The starting design is a nanobody that sits against a mostly helical face of a plasmid stabilization protein from Rhizobium.

Target: MTYEIRYTKDALDDLDRLYTYLVQYDLALAERAYTAVQAAISSLERLPLIHRMAKGGDPALREMVIAFGTTGYVVLYRIVSDDLLTVAAIRHQREDDYR

Starting nanobody: EVQLVESGGGLVQAGDSLRLSCTASGRIPRYYIMAWFRQAPGKEREFVSVIRWSDGSTDYADSVRGRFSISADSAKNTVYLQMNSLKPEDTAVYYCAVLGFELDEGGRLTLLKPHWGQGTQVTVSS

This is the structural model for those sequences.
Amino acid sequence: MTYEIRYTKDALDDLDRLYTYLVQYDLALAERAYTAVQAAISSLERLPLIHRMAKGGDPALREMVIAFGTTGYVVLYRIVSDDLLTVAAIRHQREDDYR
Amino acid sequence: EVQLVESGGGLVQAGDSLRLSCTASGRIPRYYIMAWFRQAPGKEREFVSVIRWSDGSTDYADSVRGRFSISADSAKNTVYLQMNSLKPEDTAVYYCAVLGFELDEGGRLTLLKPHWGQGTQVTVSS
């Protein structure tokens, strides 16, 4: 059984901004980081419940931490139903809120 | 597949200006950015400037900030790099790149392989 993954506009904007930021410093690193984020998000199709709950007590809202070298990314997603989740935000671990 | 053609390079003197163009054709990604990179002899390719097609936001390498300006004509799928106050250290082959991703029918994101132009030579004599 697998989950369909949808993205909010904010999440797509986050992906675009993170990629644009990394490209300015190292294109090869940007590709590896983006590929890692994409692969981690794809894993949610099968195992969305193994990641920690987000703050605020909502059991449908979860965070996936993605390690990447000496840094990482955090993906905020909502389990909408038994077969659907929505990625709501993506941030770098050392970034302030970038809504 | 997307194809990129750069133009506008040449030989100029320090202090002069040049305007580079990059025209994209073929299959252009839905979510993409266009960027300029440059490569001087014996050095690695380095970032120069970027524009996000979706909202027109721009950014620049510190070495060119204030001197170079990136802009887009979405009707022509063309990005320009206006280079003012050129210095000998700006001498390089300038490459245009399209970077992006797609959503498929199932909502999966796919990072697309970067697409590069052939480059255009800019030479700034002192």

Numbering runs sequentially along each chain, not by an antibody scheme. All structures and binding outcomes here are computed rather than measured.

The binder's CDR3 lays Leu99, Phe101, Leu103, Leu109 and Leu111 over a largely hydrophobic target surface that includes Tyr7, Leu12, Leu15, Tyr19 and Tyr34. CDR1 and CDR2 meet the target helix running from Leu12 to Gln24, while framework aromatics cover the target's Gln24 and Leu27. Each step modifies the template, the best design so far.

## Step 1: G106P

G106P leaves predicted binding essentially unchanged. Glycine and proline alike only graze the target's Glu4 and Ile5, so stiffening this part of CDR3 seems to offer little.

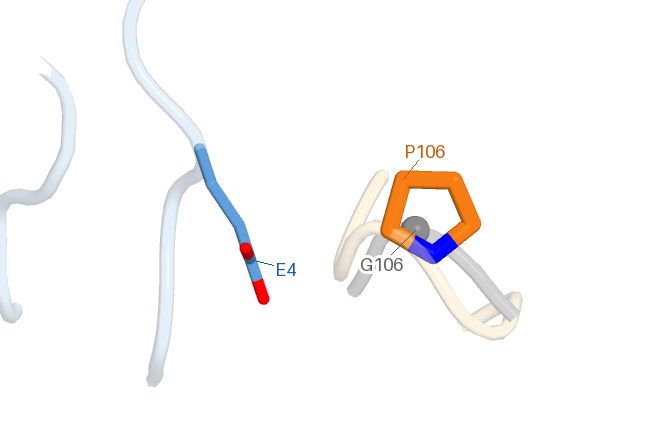
G106P near target Glu4, with the old side chain gray, the new one orange and target residues blue. Here and below, any dashes link polar atoms that lie close in one sampled model; only those that persist from model to model count as bonds in the text.

## Step 2: Y31W/G100K/R108V

Y31W/G100K/R108V is expected to be a much weaker binder, with no reliable pose. In the template, binder Tyr31 rests on target Leu12, Gly100 brushes target Tyr19, and Arg108 pairs with target Glu45. Added bulk or the loss of that salt bridge could be responsible.

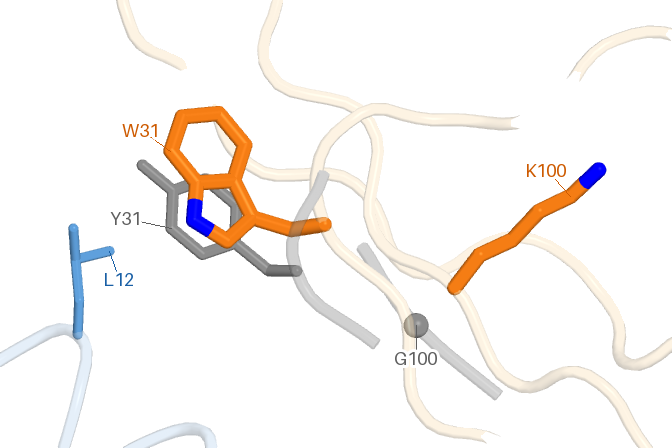
Y31W and G100K with target Leu12.

## Step 3: L111I

With L111I, predicted binding is about the same. This CDR3 side chain leaves the target's Tyr19 and Glu31, keeps Tyr34, and reaches Gln38, adding a backbone hydrogen bond there. The exchange appears roughly even, and leucine stays.

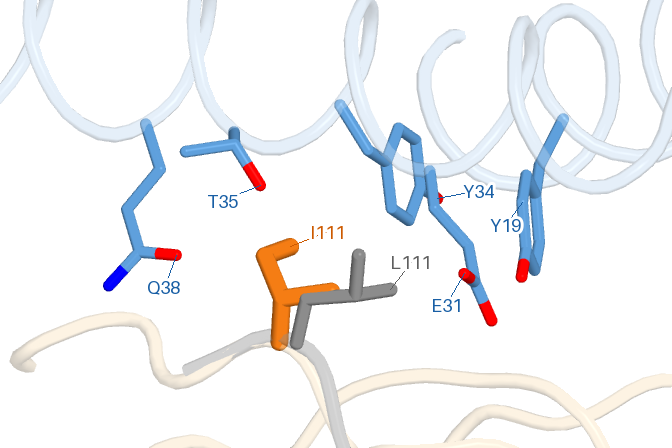
L111I among target Tyr19, Glu31, Tyr34 and Gln38.

## Step 4: P29S/I33V/E105D

P29S/I33V/E105D improves the modelled interface and becomes the template. Binder positions 29 and 105 make no steady contact before or after, and the smaller Val33 loosens CDR1's hold on target Thr20. Elsewhere, binder Tyr31 gains target Asp16 and binder Leu111 gains a backbone hydrogen bond to target Tyr34, although binder Arg30 nears the like-charged target Lys9. The benefit may be indirect and cannot be assigned to one replacement.

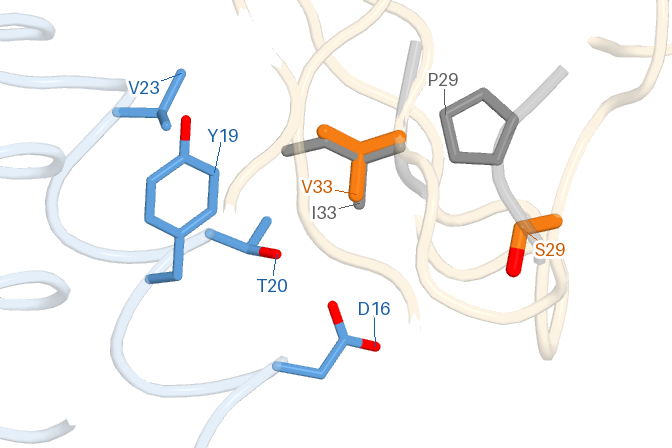
I33V and P29S with target Asp16, Tyr19, Thr20 and Val23.

## Step 5: R52Y/L111I

R52Y/L111I is predicted to weaken binding sharply, and no dependable pose emerges. In the template's CDR2, Arg52 forms a salt bridge with target Asp16 and lies against Thr20. Tyrosine cannot supply that charge, making it the likelier cause, since L111I alone was tolerated in the starting design.

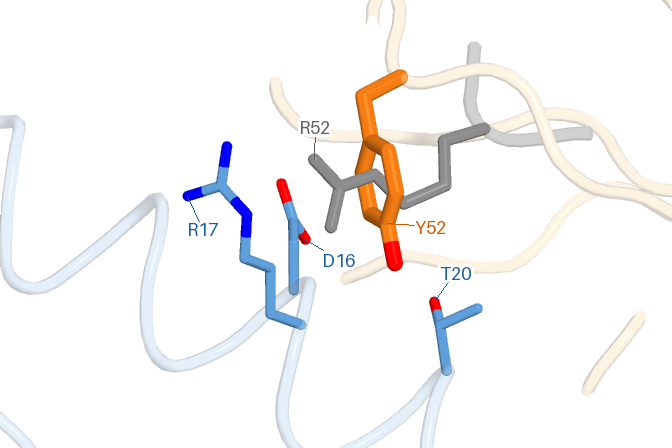
R52Y beside target Asp16, Arg17 and Thr20.

## Step 6: T110V

T110V makes no appreciable difference to predicted binding, so the template stands. Threonine and valine have similar shapes, and both only skim target Tyr34 from CDR3. The hydroxyl appears dispensable.

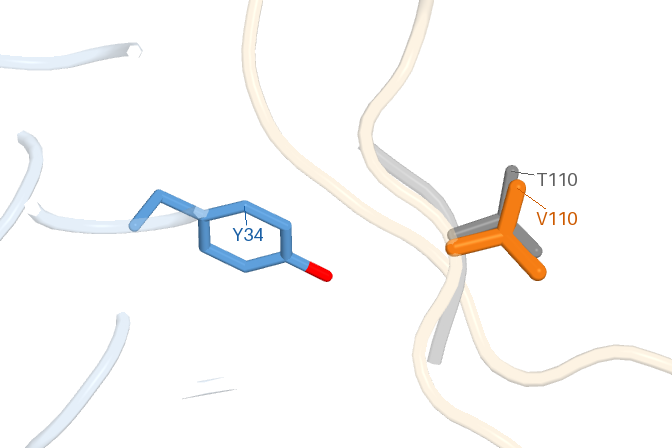
T110V next to target Tyr34.

## Step 7: R52G/S54K

Predicted binding is greatly reduced by R52G/S54K, and the placement becomes uncertain. Glycine removes the arginine that pairs with target Asp16. Binder Ser54 lies at the edge of that same aspartate, but a lysine there apparently cannot make up for the loss and may add trouble of its own.

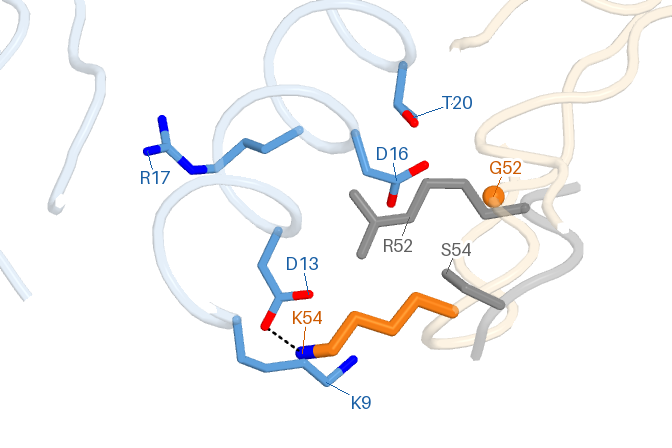
R52G and S54K near target Asp13, Asp16, Arg17 and Thr20.

## Step 8: R30T/P114F

The modelled interface deteriorates with R30T/P114F. Thr30 removes CDR1's like-charge approach to target Lys9, and Phe114 extends from target Glu31 onto Val23 and Leu27. Both look helpful, but binder Leu99 loses target Leu27 and binder Leu111 loses target Glu31. The ring may be displacing its CDR3 neighbours.

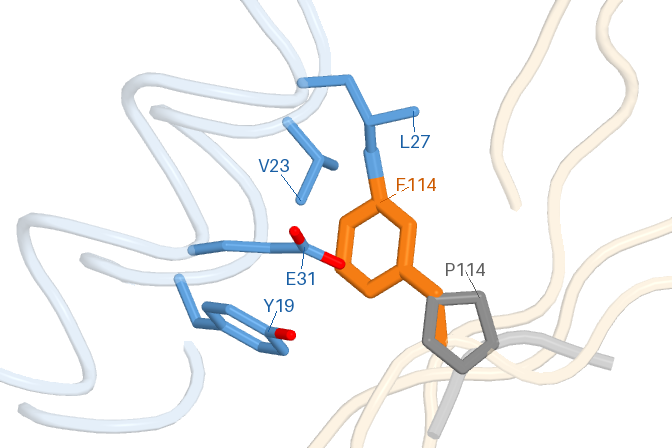
P114F with target Tyr19, Val23, Leu27 and Glu31.

## Step 9: F101Q/L103D/L111I

F101Q/L103D/L111I is expected to bind far more weakly and has no trustworthy pose. The template's Phe101 covers target Leu15, Asp16 and Tyr34, with binder Leu103 close to target Tyr7 and Leu12. Putting an amide and a charge on this mostly nonpolar patch probably costs more than the conservative change at 111.

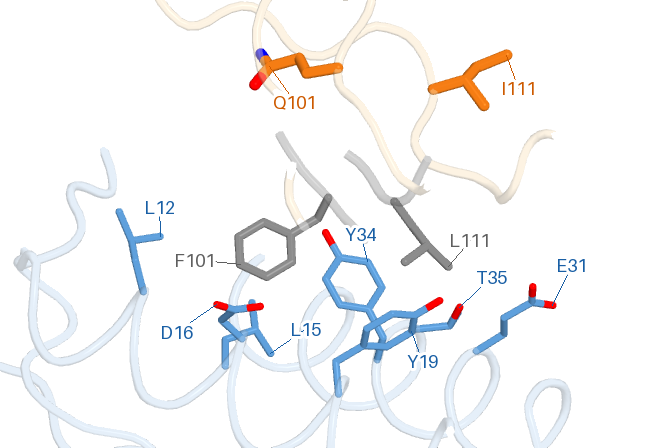
L111I and F101Q, overlaid on the earlier pose, with target Leu15, Asp16, Tyr19 and Tyr34.

## Step 10: L99W/L103M

L99W/L103M reduces predicted binding and shifts the pose. Trp99 keeps the target's Tyr19 and Val23 but loses Leu27, while Met103 only grazes target Leu12. Binder Tyr31 also leaves target Asp16, and binder Val50 leaves target Thr20. Tryptophan may be too large for the leucine's space.

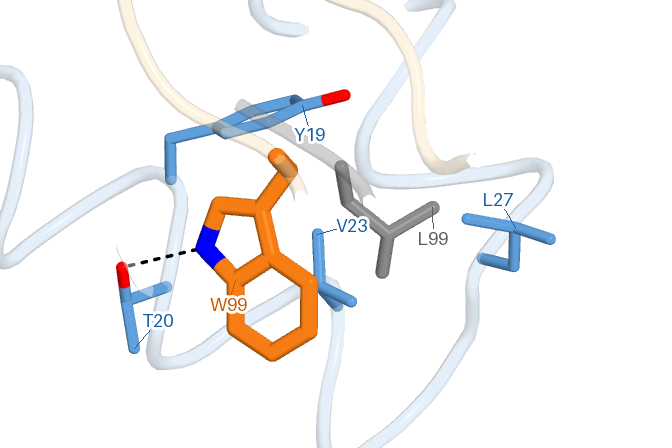
L99W among target Tyr19, Thr20, Val23 and Leu27.

## Step 11: R30G/R52V

Under R30G/R52V the modelled interface deteriorates severely, leaving no credible pose. Glycine removes the charge near target Lys9, but valine cannot pair with target Asp16. Every variant lacking binder Arg52 has fared this way, which points to the salt bridge, though each carries another replacement too.

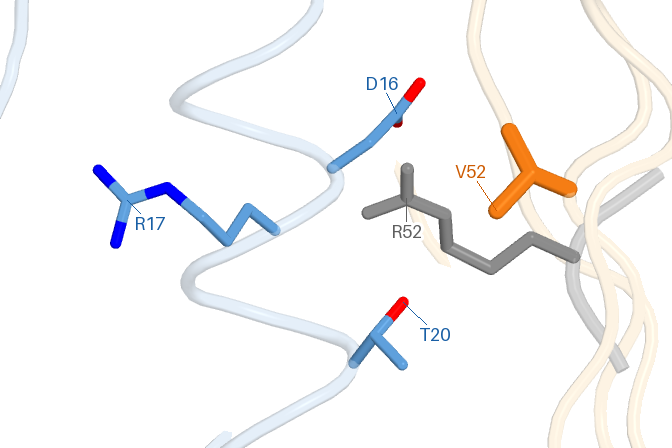
R52V facing target Asp16, Arg17 and Thr20.

## Step 12: T110P

T110P is predicted to strengthen binding and is carried forward. Where threonine only skimmed target Tyr34, the proline's backbone accepts a hydrogen bond from it. In CDR1, Arg30 gains a salt bridge and Tyr31 a hydrogen bond to target Asp13, although binder Leu111 loses some packing. Since valine made no difference, proline's restraint on the CDR3 backbone is a more plausible cause than hydrophobicity.

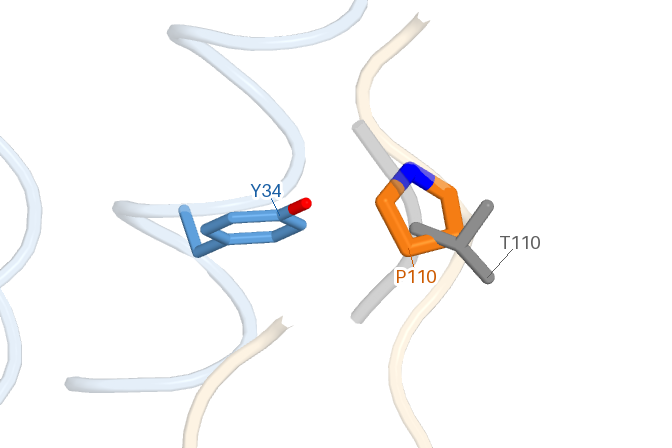
T110P next to target Tyr34.

## Step 13: Y31L/Y32F/V33A

Y31L/Y32F/V33A is expected to be a weaker binder. Leu31 gives up the tyrosine's contacts with target Leu12, Asp13 and Asp16, and Ala33 scarcely reaches target Thr20. Phe32 newly meets target Leu15 and Asp16, but the pose shifts and binder Arg52 loses its salt bridge. Reshaping CDR1 seems to unsettle CDR2 as well.

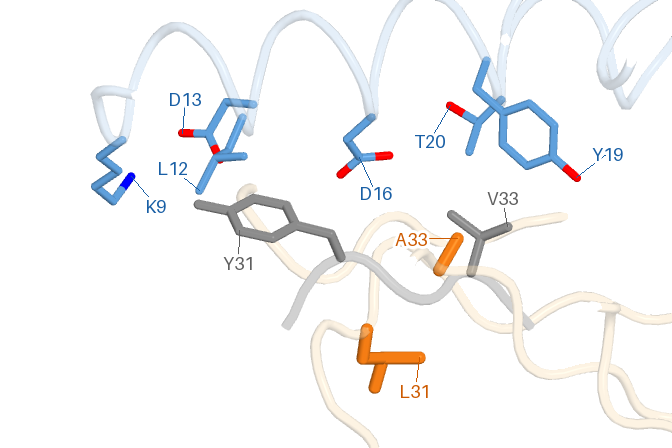
Y31L and V33A with target Leu12, Asp13, Asp16 and Thr20.

## Step 14: L109T

Predicted binding falls with L109T. The binder's leucine lies against target Tyr7, Leu15 and Gln38, with a backbone hydrogen bond to the last. Threonine, shorter and more polar, retains only a glancing contact with Gln38. New polar contacts elsewhere apparently do not repay the lost packing.

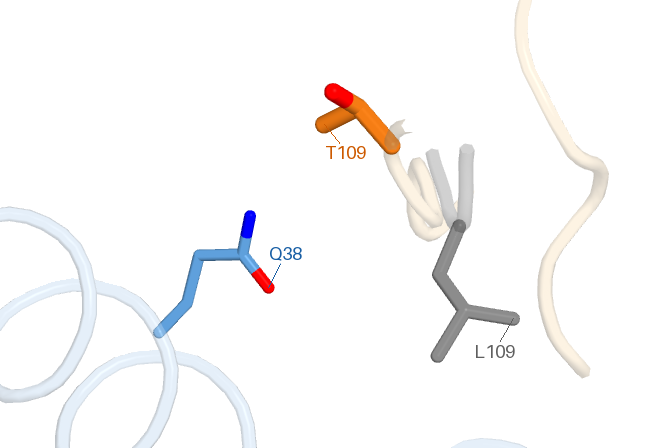
L109T near target Gln38, with the old binder overlaid on the new pose.

## Step 15: F101Y/G107E/L109K

F101Y/G107E/L109K is predicted to weaken binding drastically, and the model finds no convincing pose. It adds a hydroxyl to the ring on target Leu15 and Tyr34, an acid near target Ile5 and Tyr7, and a positive charge where leucine was packed. Any of these could be costly to bury.

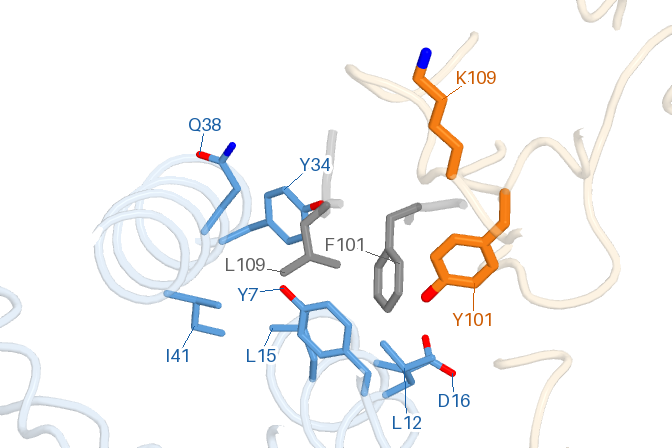
F101Y and L109K, overlaid on the earlier pose, with target Tyr7, Leu15, Tyr34 and Gln38.

## Step 16: S54Y/F101L

S54Y/F101L also leaves predicted binding far lower, with the pose unresolved. The template's Ser54 hydrogen-bonds to target Asp16, where tyrosine may not fit. Leu101 stays hydrophobic but may underfill the space between target Leu15 and Tyr34. These effects cannot be separated.

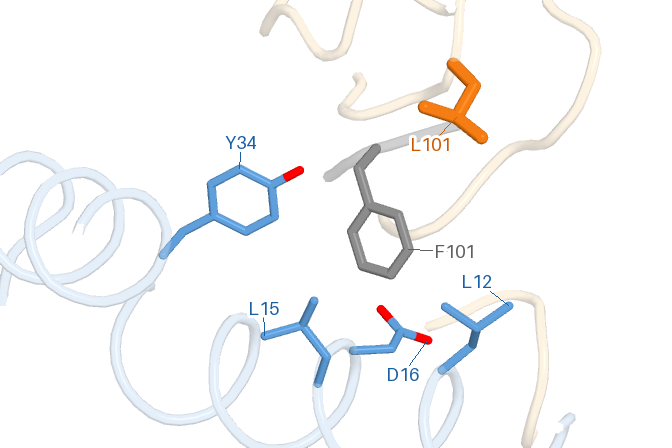
F101L, overlaid on the earlier pose, with target Leu12, Leu15, Asp16 and Tyr34.

## Step 17: D59V/L112T

Predicted binding is improved by D59V/L112T, which becomes the template. In CDR2, Val59 packs against target Gln24 in place of the aspartate's hydrogen bond. In CDR3, Thr112 gives up the leucine's contacts with target Tyr19 and Tyr34. Binder Arg108 and Leu109 gain backbone hydrogen bonds to target Gln38 and Tyr34 respectively, while binder Arg30 loses its salt bridge. CDR3 may seat better, but neither replacement is tested alone.

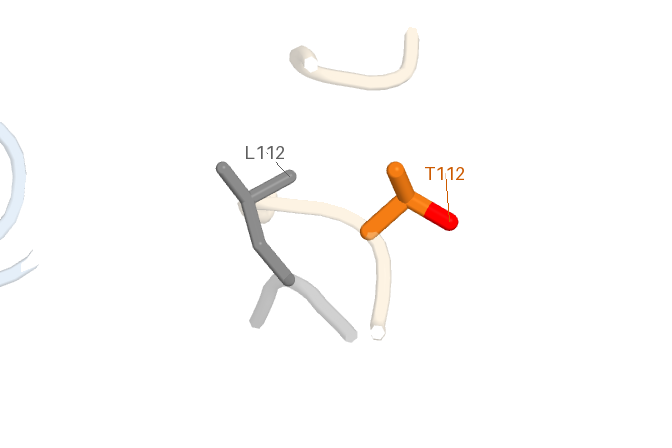
L112T, with the old binder overlaid on the new pose and no target residue close enough to draw.

## Step 18: Y31L

Y31L on its own is expected to give a weaker binder. Leucine keeps target Leu12 but loses the packing on Asp13 and Asp16 and the hydrogen bond to Asp13. This suggests that tyrosine suits the mixed surface by offering both a broad ring and a hydroxyl.

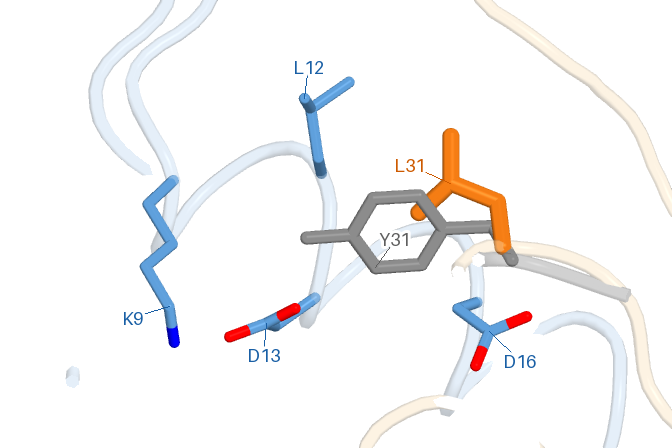
Y31L among target Lys9, Leu12, Asp13 and Asp16.

## What the predictions favor

The best design comes from step 17 and carries P29S/I33V/D59V/E105D/T110P/L112T. It has a confidently modelled interface and is expected to be a much stronger binder than the starting design.

Final nanobody: EVQLVESGGGLVQAGDSLRLSCTASGRISRYYVMAWFRQAPGKEREFVSVIRWSDGSTVYADSVRGRFSISADSAKNTVYLQMNSLKPEDTAVYYCAVLGFELDDGGRLPLTKPHWGQGTQVTVSS

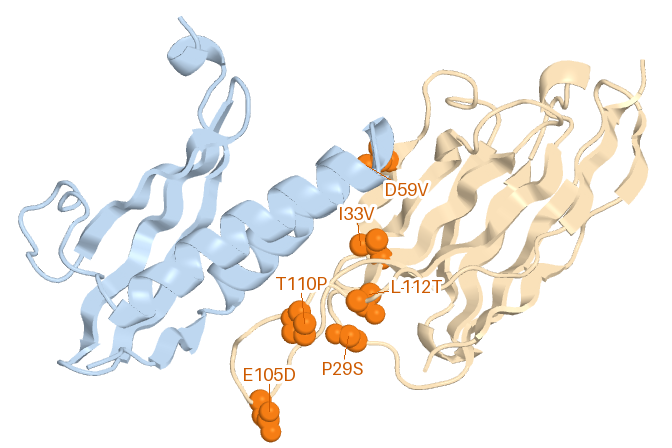
The final complex, with the target pale blue, the binder pale orange and side chains that differ from the start as orange spheres.

At the target's acidic Asp13 and Asp16, the predictions favor polar partners: binder Tyr31 for the former, and Arg52 with a small hydroxyl at 54 for the latter. On the hydrophobic surface from target Tyr7 to Tyr34, they favor phenylalanine at binder position 101 and leucine-sized side chains at 99, 103, 109 and 111. The evidence is most direct for Tyr31 and Leu109, whose single replacements reduce predicted binding.

Proline is preferred at binder position 110, within a stretch of CDR3 whose backbone bonds to target Tyr34 and Gln38. Binder Arg108 pairs with target Glu45, and Val59 and the framework aromatics cover target Val23, Gln24 and Leu27.

The predictions argue against removing Arg52 or putting polar groups on CDR3's packing face. Large rings at binder positions 99 and 114 also warrant caution, though they appear only alongside other replacements.